Fitting an antibody to a DUF938 protein

The surface this antibody Fv covers is a helix with exposed glutamates, flanked by a loop, short strands and the charged C-terminal tail. It belongs to a DUF938 domain-containing protein from a Gammaproteobacteria bacterium. All structures and outcomes here are computed, so real binding may differ.

Target sequence: MIDLLGNNEDLSRVDAIVCINVAHIVAWTGVERLFSIAANILESRGVLYFYGPYRYPDRTLEPSNVAFDRWLKEHNPVSGIRDYAAVESLAESSGFTLGGDRSMPSNNRSIWWVRETPAQQNDR

Starting Fv: VH: QVQLTESGPGLVAPSQSLSITCTVSGFELSSHKMHWVRQPPGKGLEWLVVIFGHGIKAYNSALKSRLSISKDNSKSQVFLKMNSLQTDDTAMYYCARLNKPDYWGQGTTLTVSS VL: DIELTQSPATLSVTPGDSVSLSCRASQSVSSWLHWYQQKSHESPRLLIKYASQSISGIPSRFSGSGSGTDFTLSINSVETEDFGMYFCQQLFSSQYTFGGGTKLEIK

Computed backbone of the complex, before any changes:
């Protein structure tokens, strides 16, 4: 059990974390906390996987996702579809590199982030 | 070792197009964002455009209609094109990897003059 | 678009002085702000990443602080090699904006 707003210091290290429909539900501070927790508990080259919708700078957000984003914000003003560029900056600052980004049904994405090795972190 | 080298035309007439190539070595373009940044003489840095490792692009909103970026991962080259040049486009043009760590080319000067 | 305002525009100091350079964002950029140094006739180089994180090979006299909209680059005991331009850049949006710069010059 991971508490996005709480203390998770004693968690065992793992190879992967799977987040399905989390990033657009929790507040942005929760997304930040998720990357922090992931950096602490993932092994080197471990994977943080996200499934859900994203907004991209070189694409118009799909009509279904525009409607979904509105619905999310009406139900909780801190929810919303996240900008890929903001998430990418957060991942890099947290010691993660993009592993892949795949189109999924219903205008969703599978995006996974790979925890950097000690050698990659020392170069930064 | 990481190296970035810009090559461009140097002098261009107004209303013409700029094409600049950034050739990189020491890393894979598929794994890093690449930026173009310019600096007019005696002035500050102006961010122009980025191409992400997997091909997503973002443009300076004020210049978007005149800019394009592309790359060839296998040739380790990033290409900048800018249309409808005017004299205030005169600047040093840099390609850069702005993180992990940062690397900048030495820049290539563009002068836009009749 | 997010605007970054750097102040002062010029800062004249004697070597050995400690100084602070300001960068203010028009809206929150969280901690997603970088500081660069540019010496005369050189390309810029990264000094501080993500508001306050150090960079290997950068002297420890450089440090950064702040979050949200107000950011500071501090140089403890300025050396003659530190004179030049300093720029901030935000990475919170896909408009990777630079500030207008602060010139650090000898008094």
């Amino acid at each position: 059990m991971i508490d996005l707003l709480g203390n998770n210091e004693d968690l065992s290290r793992v190879d992967a974390i799977v987040c399905i429909n989390v990033a657009h539900i929790v507040a942005w501070t929760g997304v930040e906390r998720l990357f922090s927790i992931a950096a602490n508990i993932l092994e080197s080259r471990g994977v943080l996987y996200f499934y859900g919708p994203y907004r991209y700078p070189d694409r118009t957000l799909e009509p279904s996702n525009v409607a979904f984003d509105r619905w999310l914000k009406e139900h909780n003003p801190v929810s919303g579809i996240r900008d890929y560029a903001a998430v990418e900056s957060l991942a890099e600052s947290s010691g993660f590199t993009l592993g892949g980004d795949r189109s999924m049904p219903s205008n969703n994405r599978s995006i996974w982030w790979v925890r950097e090795t000690p050698a990659q972190q020392n170069d930064r | 070792q990481v190296q970035l080298t810009e090559s461009g035309p140097g002098l261009v007439a107004p209303s013409q197009s700029l094409s600049i190539t950034c050739t990189v070595s020491g890393f894979e373009l598929s794994s890093h964002k690449m930026h173009w940044v310019r600096q007019p003489p005696g002035k500050g840095l102006e961010w122009l455009v980025v191409i992400f490792g997997h091909g997503i692009k973002a443009y300076n909103s004020a210049l978007k209609s005149r800019l394009s970026i592309s790359k060839d991962n296998s040739k380790s080259q990033v290409f900048l094109k800018m249309n409808s040049l005017q004299t205030d486009d005169t600047a040093m043009y840099y390609c850069a990897r702005l993180n992990k760590p940062d690397y900048w080319g030495q820049g290539t000067t563009l002068t836009v003059s009749s | 678009d997010i605007e970054l305002t750097q102040s002062p525009a010029t800062l004249s100091v004697t070597p050995g002085d400690s100084v602070s350079l300001s960068c203010r964002a028009s809206q929150s950029v969280s901690s997603w702000l970088h500081w660069y140094q540019q010496k005369s006739h050189e390309s810029p180089r990264l000094l501080i990443k993500y508001a306050s994180q150090s960079i290997s090979g950068i002297p420890s006299r450089f440090s950064g602080s702040g979050s949200g909209t107000d950011f500071t680059l501090s140089i403890n005991s300025v050396e003659t090699e530190d004179f030049g331009m300093y720029f901030c850049q935000q990475l919170f949006s896909s408009q990777y904006t630079f500030g207008g710069g602060t010139k650090l010059e000898i008094k």

Numbering is sequential along each chain. Each variant is compared with the working design, the best so far.

Q: What is the verdict on heavy-chain F52->H + light-chain L91->Y: help, hindrance or neither?

A: A predicted hindrance. In CDR-H2, F52 rests against target Y84 and E88, whereas histidine only hydrogen-bonds to E88. Light-chain Y91 keeps the backbone bond to target S89, but light-chain W32 loses its own bond to that residue. Either loss could matter.

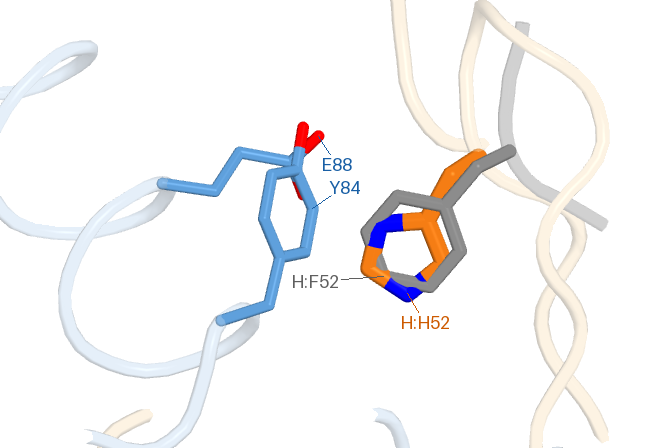
Heavy-chain F52->H beside target Y84 and E88, with the old side chain gray, the new one orange and target residues blue. In every panel, a dashed line is a polar contact in that particular model; only those that persist from model to model count as bonds in the text.

Q: Is heavy-chain H32->R + K57->T worth making?

A: Not for binding, as no change is expected. Neither residue at CDR-H1 position 32 holds a steady contact here. Position 57 bonds to target D58 through its backbone, which threonine supplies just as lysine does.

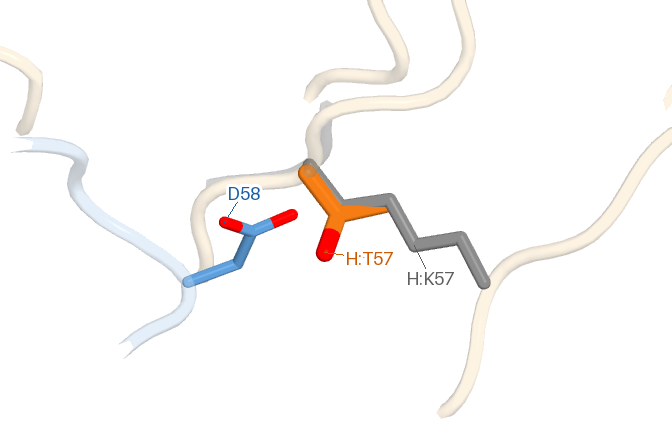
Heavy-chain K57->T beside target D58.

Q: True or false: heavy-chain I56->S + K57->T changes binding very little.

A: False; predicted binding improves. I56 lies against target Y56, P57 and D58, while serine hydrogen-bonds to D58 and R59. A hydroxyl plausibly suits this charged loop, though it arrives together with T57, which keeps the backbone bond to D58. Heavy-chain S31 also gains a bond to the backbone of target L98. Both substitutions carry forward.

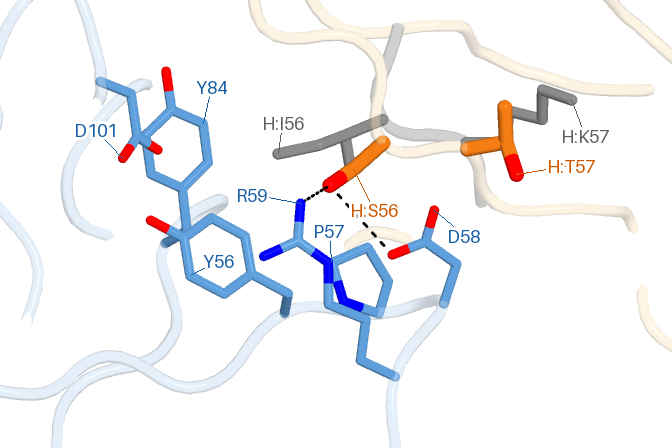
Heavy-chain I56->S + K57->T among target Y56, P57, D58 and R59.

Q: What happens to binding with heavy-chain F52->Y + light-chain L91->G + F92->L?

A: It is predicted to rise. Tyrosine keeps a ring against target Y84 and E88 but drops contact with P57 and A85. In CDR-L3, G91 gives up the backbone bond to target S89, and position 92 has no steady contact before or after. These contacts don't explain the gain. All three join the working design.

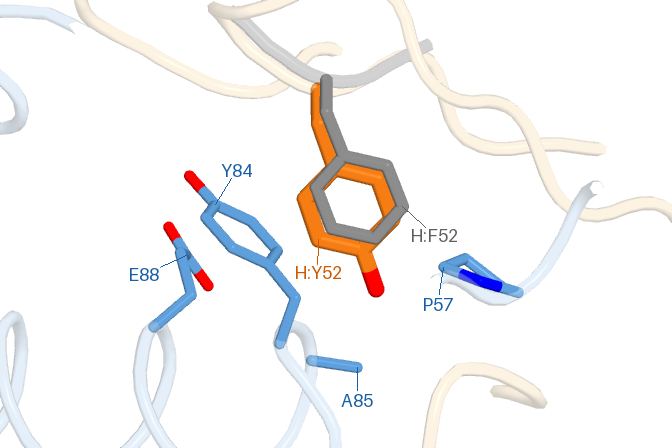
Heavy-chain F52->Y near target P57, Y84, A85 and E88.

Q: What affinity change is expected for heavy-chain S56->T + light-chain W32->F?

A: None to speak of. Threonine keeps the hydrogen bond to target D58, loses the one to R59 and adds contact with Y56. In CDR-L1, the smaller ring still covers target S89 and S93 but leaves L90. Both are conservative changes, and the working design stays.

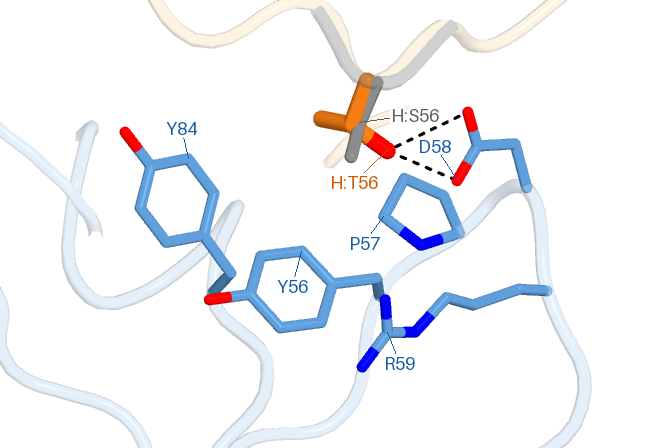
Heavy-chain S56->T beside target Y56, P57, D58 and R59.

Q: Does light-chain Y50->V + S94->L help, hinder or do neither?

A: It is predicted to hinder. Y50, in CDR-L2, leans on target S93, which the shorter valine scarcely reaches. Leucine keeps the contact with target P57 and adds A85, perhaps too little to make up for the missing ring.

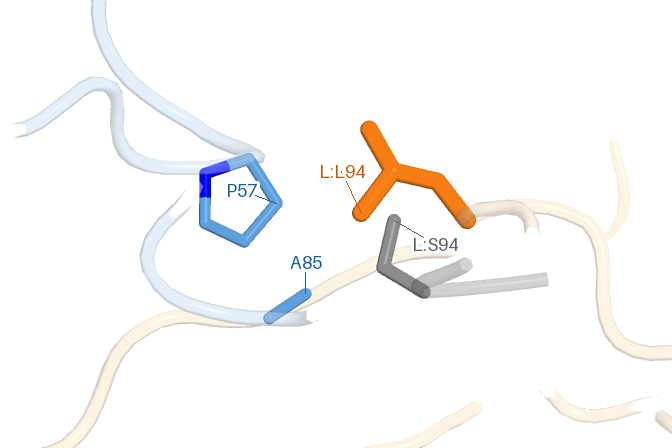
Light-chain S94->L beside target P57 and A85.

Q: How about heavy-chain S31->W + P101->T: worth it?

A: Probably not; predicted binding falls sharply. S31 hydrogen-bonds to the backbone of target L98, whereas tryptophan merely grazes T97, L98 and G99. In CDR-H3, proline has no steady contact, while threonine meets target D123 and bonds to the R124 backbone. Bulk at 31 may be costly, or removing proline may unsettle the loop.

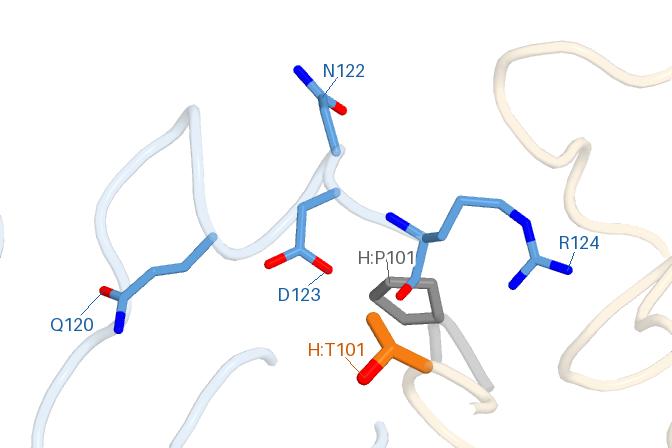
Heavy-chain P101->T near target Q120, N122, D123 and R124.

Q: True or false: heavy-chain S56->T + P101->Q leaves binding much as it is.

A: True, by prediction. This time threonine keeps the bond to target R59 and loses the one to D58. Glutamine only brushes target E116, Q120 and D123, and heavy-chain K100 gains a salt bridge to E116, with no net benefit. Proline itself seems dispensable at 101.

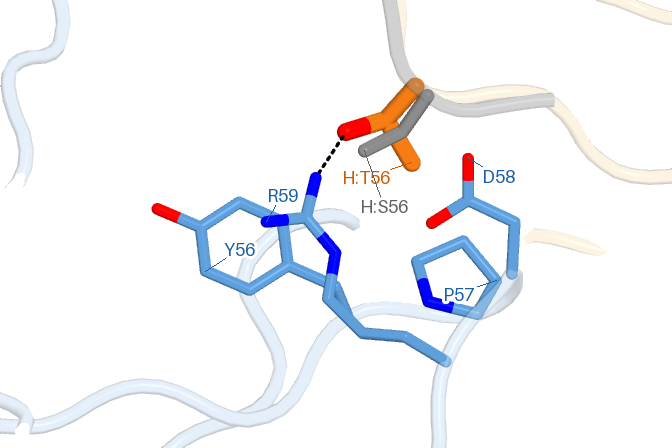
Heavy-chain S56->T beside target Y56, P57, D58 and R59.

Q: What happens to binding with heavy-chain Y52->V + S56->K + light-chain S56->F?

A: It is predicted to drop steeply. The variant cannot be placed reliably, so its contacts are unknown. Valine removes the ring against target Y84 and E88, and lysine puts a positive charge where serine bonded to target D58 and R59. Light-chain S56 had no steady contact to lose. The cause remains open.

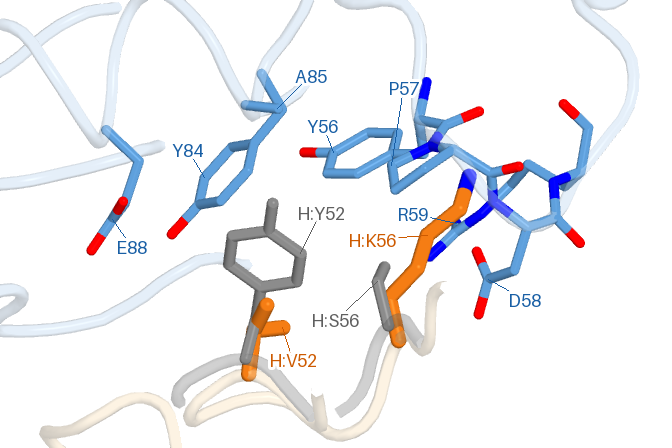
Heavy-chain Y52->V + S56->K, laid onto the working design's pose near target D58, R59, Y84 and E88.

Q: What affinity change is expected for heavy-chain H32->R + H54->N?

A: An increase. Arginine keeps histidine's contact with target T97 and adds a salt bridge to E116. Asparagine leaves target Y56 and moves its hydrogen bond from Y84 to D101, so both new side chains have acidic partners. R32 made no steady contact in the earlier variant, suggesting that its reach depends on its surroundings. Both substitutions carry forward.

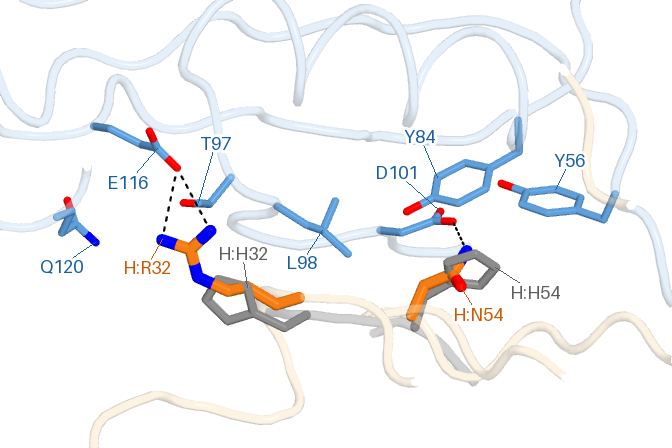
Heavy-chain H32->R + H54->N near target Y84, T97, D101 and E116.

Q: Your verdict on heavy-chain K33->N + Y52->F: help, hindrance or neither?

A: A large predicted hindrance, with no trustworthy placement on the target. K33 forms salt bridges with target E88 and E92, which neutral asparagine cannot replace. Phenylalanine served at 52 in earlier designs, so the lost charge is the likelier cause, though it is not tested alone.

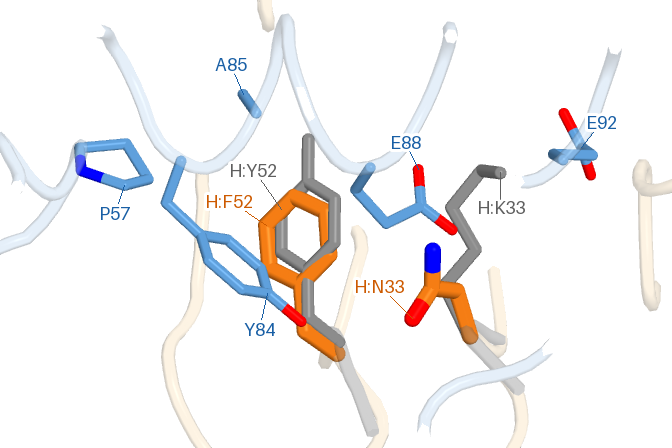
Heavy-chain K33->N + Y52->F, laid onto the working design's pose near target Y84, E88 and E92.

Q: Is heavy-chain N99->G + Y103->W + light-chain S94->P worth a try?

A: Not for binding; the prediction hardly moves. Glycine loses the hydrogen bond to target E92, and tryptophan loses tyrosine's bonds to target D123 and R124. Proline keeps target P57 and adds A85, while light-chain S93 gains bonds to target A85 and S89. Gains and losses may cancel.

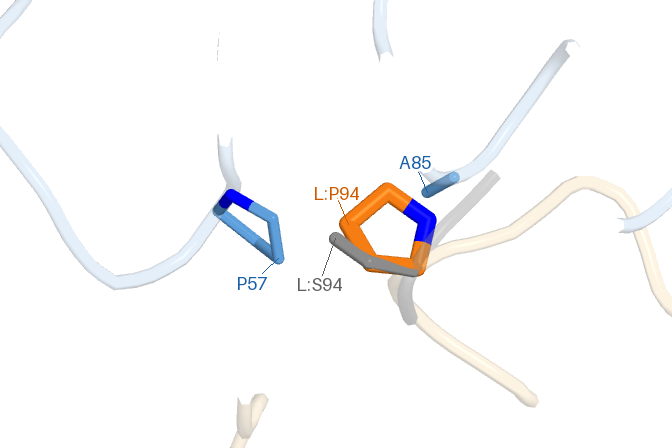
Light-chain S94->P beside target P57 and A85.

Q: True or false: heavy-chain S56->H + L98->A + Y103->L makes little difference to binding.

A: True, as modelled. Histidine hydrogen-bonds to target D58 where serine bonded to R59. Position 98 only skims target E92 either way. Leucine gives up tyrosine's bonds to target D123 and R124, again hinting that this grip on the tail is expendable.

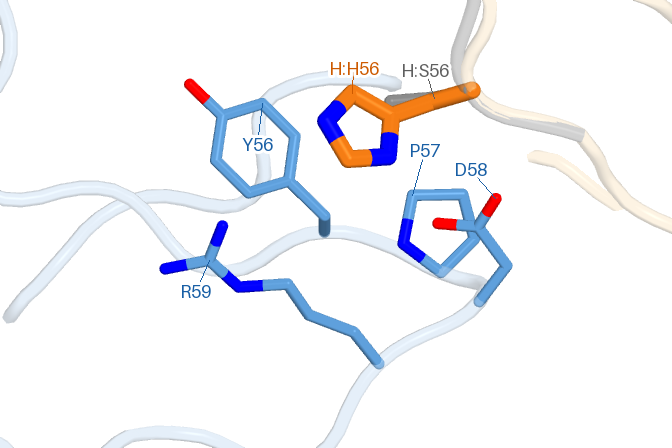
Heavy-chain S56->H beside target Y56, P57, D58 and R59.

Q: What happens to binding with heavy-chain S31->N + P101->M?

A: It is expected to stay put. Asparagine keeps the backbone-to-backbone bond with target L98 and adds a side-chain bond to that backbone. Methionine loses proline's contact with target R124, and heavy-chain N99 lets go of target E92. The working design is unchanged.

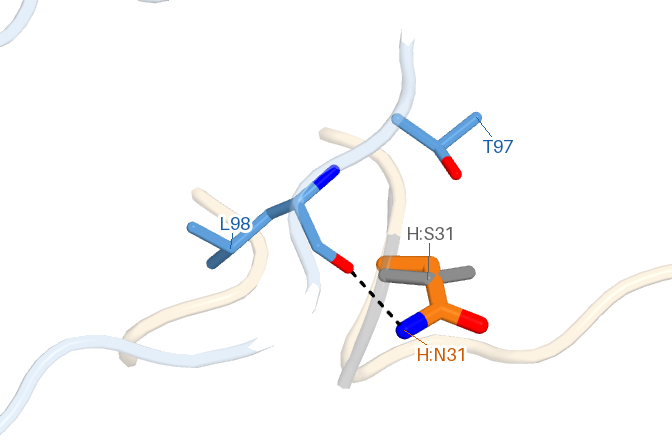
Heavy-chain S31->N beside target T97 and L98.

The best design overall carries heavy-chain H32->R + F52->Y + H54->N + I56->S + K57->T and light-chain L91->G + F92->L. It is predicted to bind far better than the start, with a confidently modelled interface.

Final Fv: VH: QVQLTESGPGLVAPSQSLSITCTVSGFELSSRKMHWVRQPPGKGLEWLVVIYGNGSTAYNSALKSRLSISKDNSKSQVFLKMNSLQTDDTAMYYCARLNKPDYWGQGTTLTVSS VL: DIELTQSPATLSVTPGDSVSLSCRASQSVSSWLHWYQQKSHESPRLLIKYASQSISGIPSRFSGSGSGTDFTLSINSVETEDFGMYFCQQGLSSQYTFGGGTKLEIK

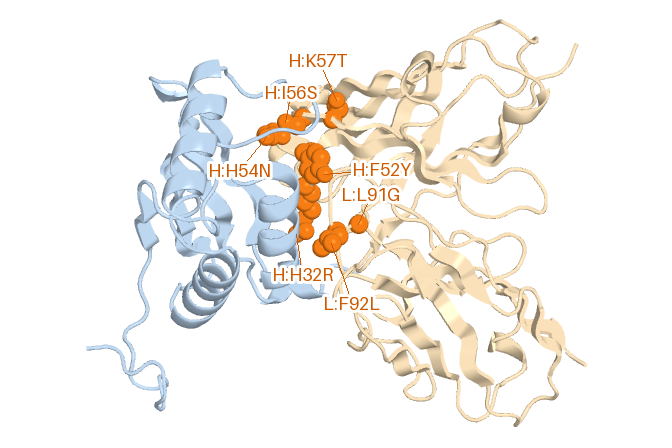
The final complex, with the target pale blue, the binder pale orange and side chains that differ from the start as orange spheres.

So what does this target want? Every variant combines substitutions, so these preferences are inferences. At the helix, the predictions favor a positive heavy-chain K33 facing target E88 and E92, phenylalanine or tyrosine at heavy-chain 52 against target Y84, and aromatic light-chain residues 32 and 50 over target S89 and S93.

Around that core they favor polar heavy-chain residues: serine or asparagine at 31 for the target L98 backbone, R32 for target E116, N54 for target D101, and serine, threonine or histidine at 56 for target D58 and R59. CDR-H3's contacts with the tail look more negotiable. The predictions argue against removing the charge at heavy-chain 33, putting tryptophan at heavy-chain 31, or shrinking the rings at heavy-chain 52 and light-chain 50.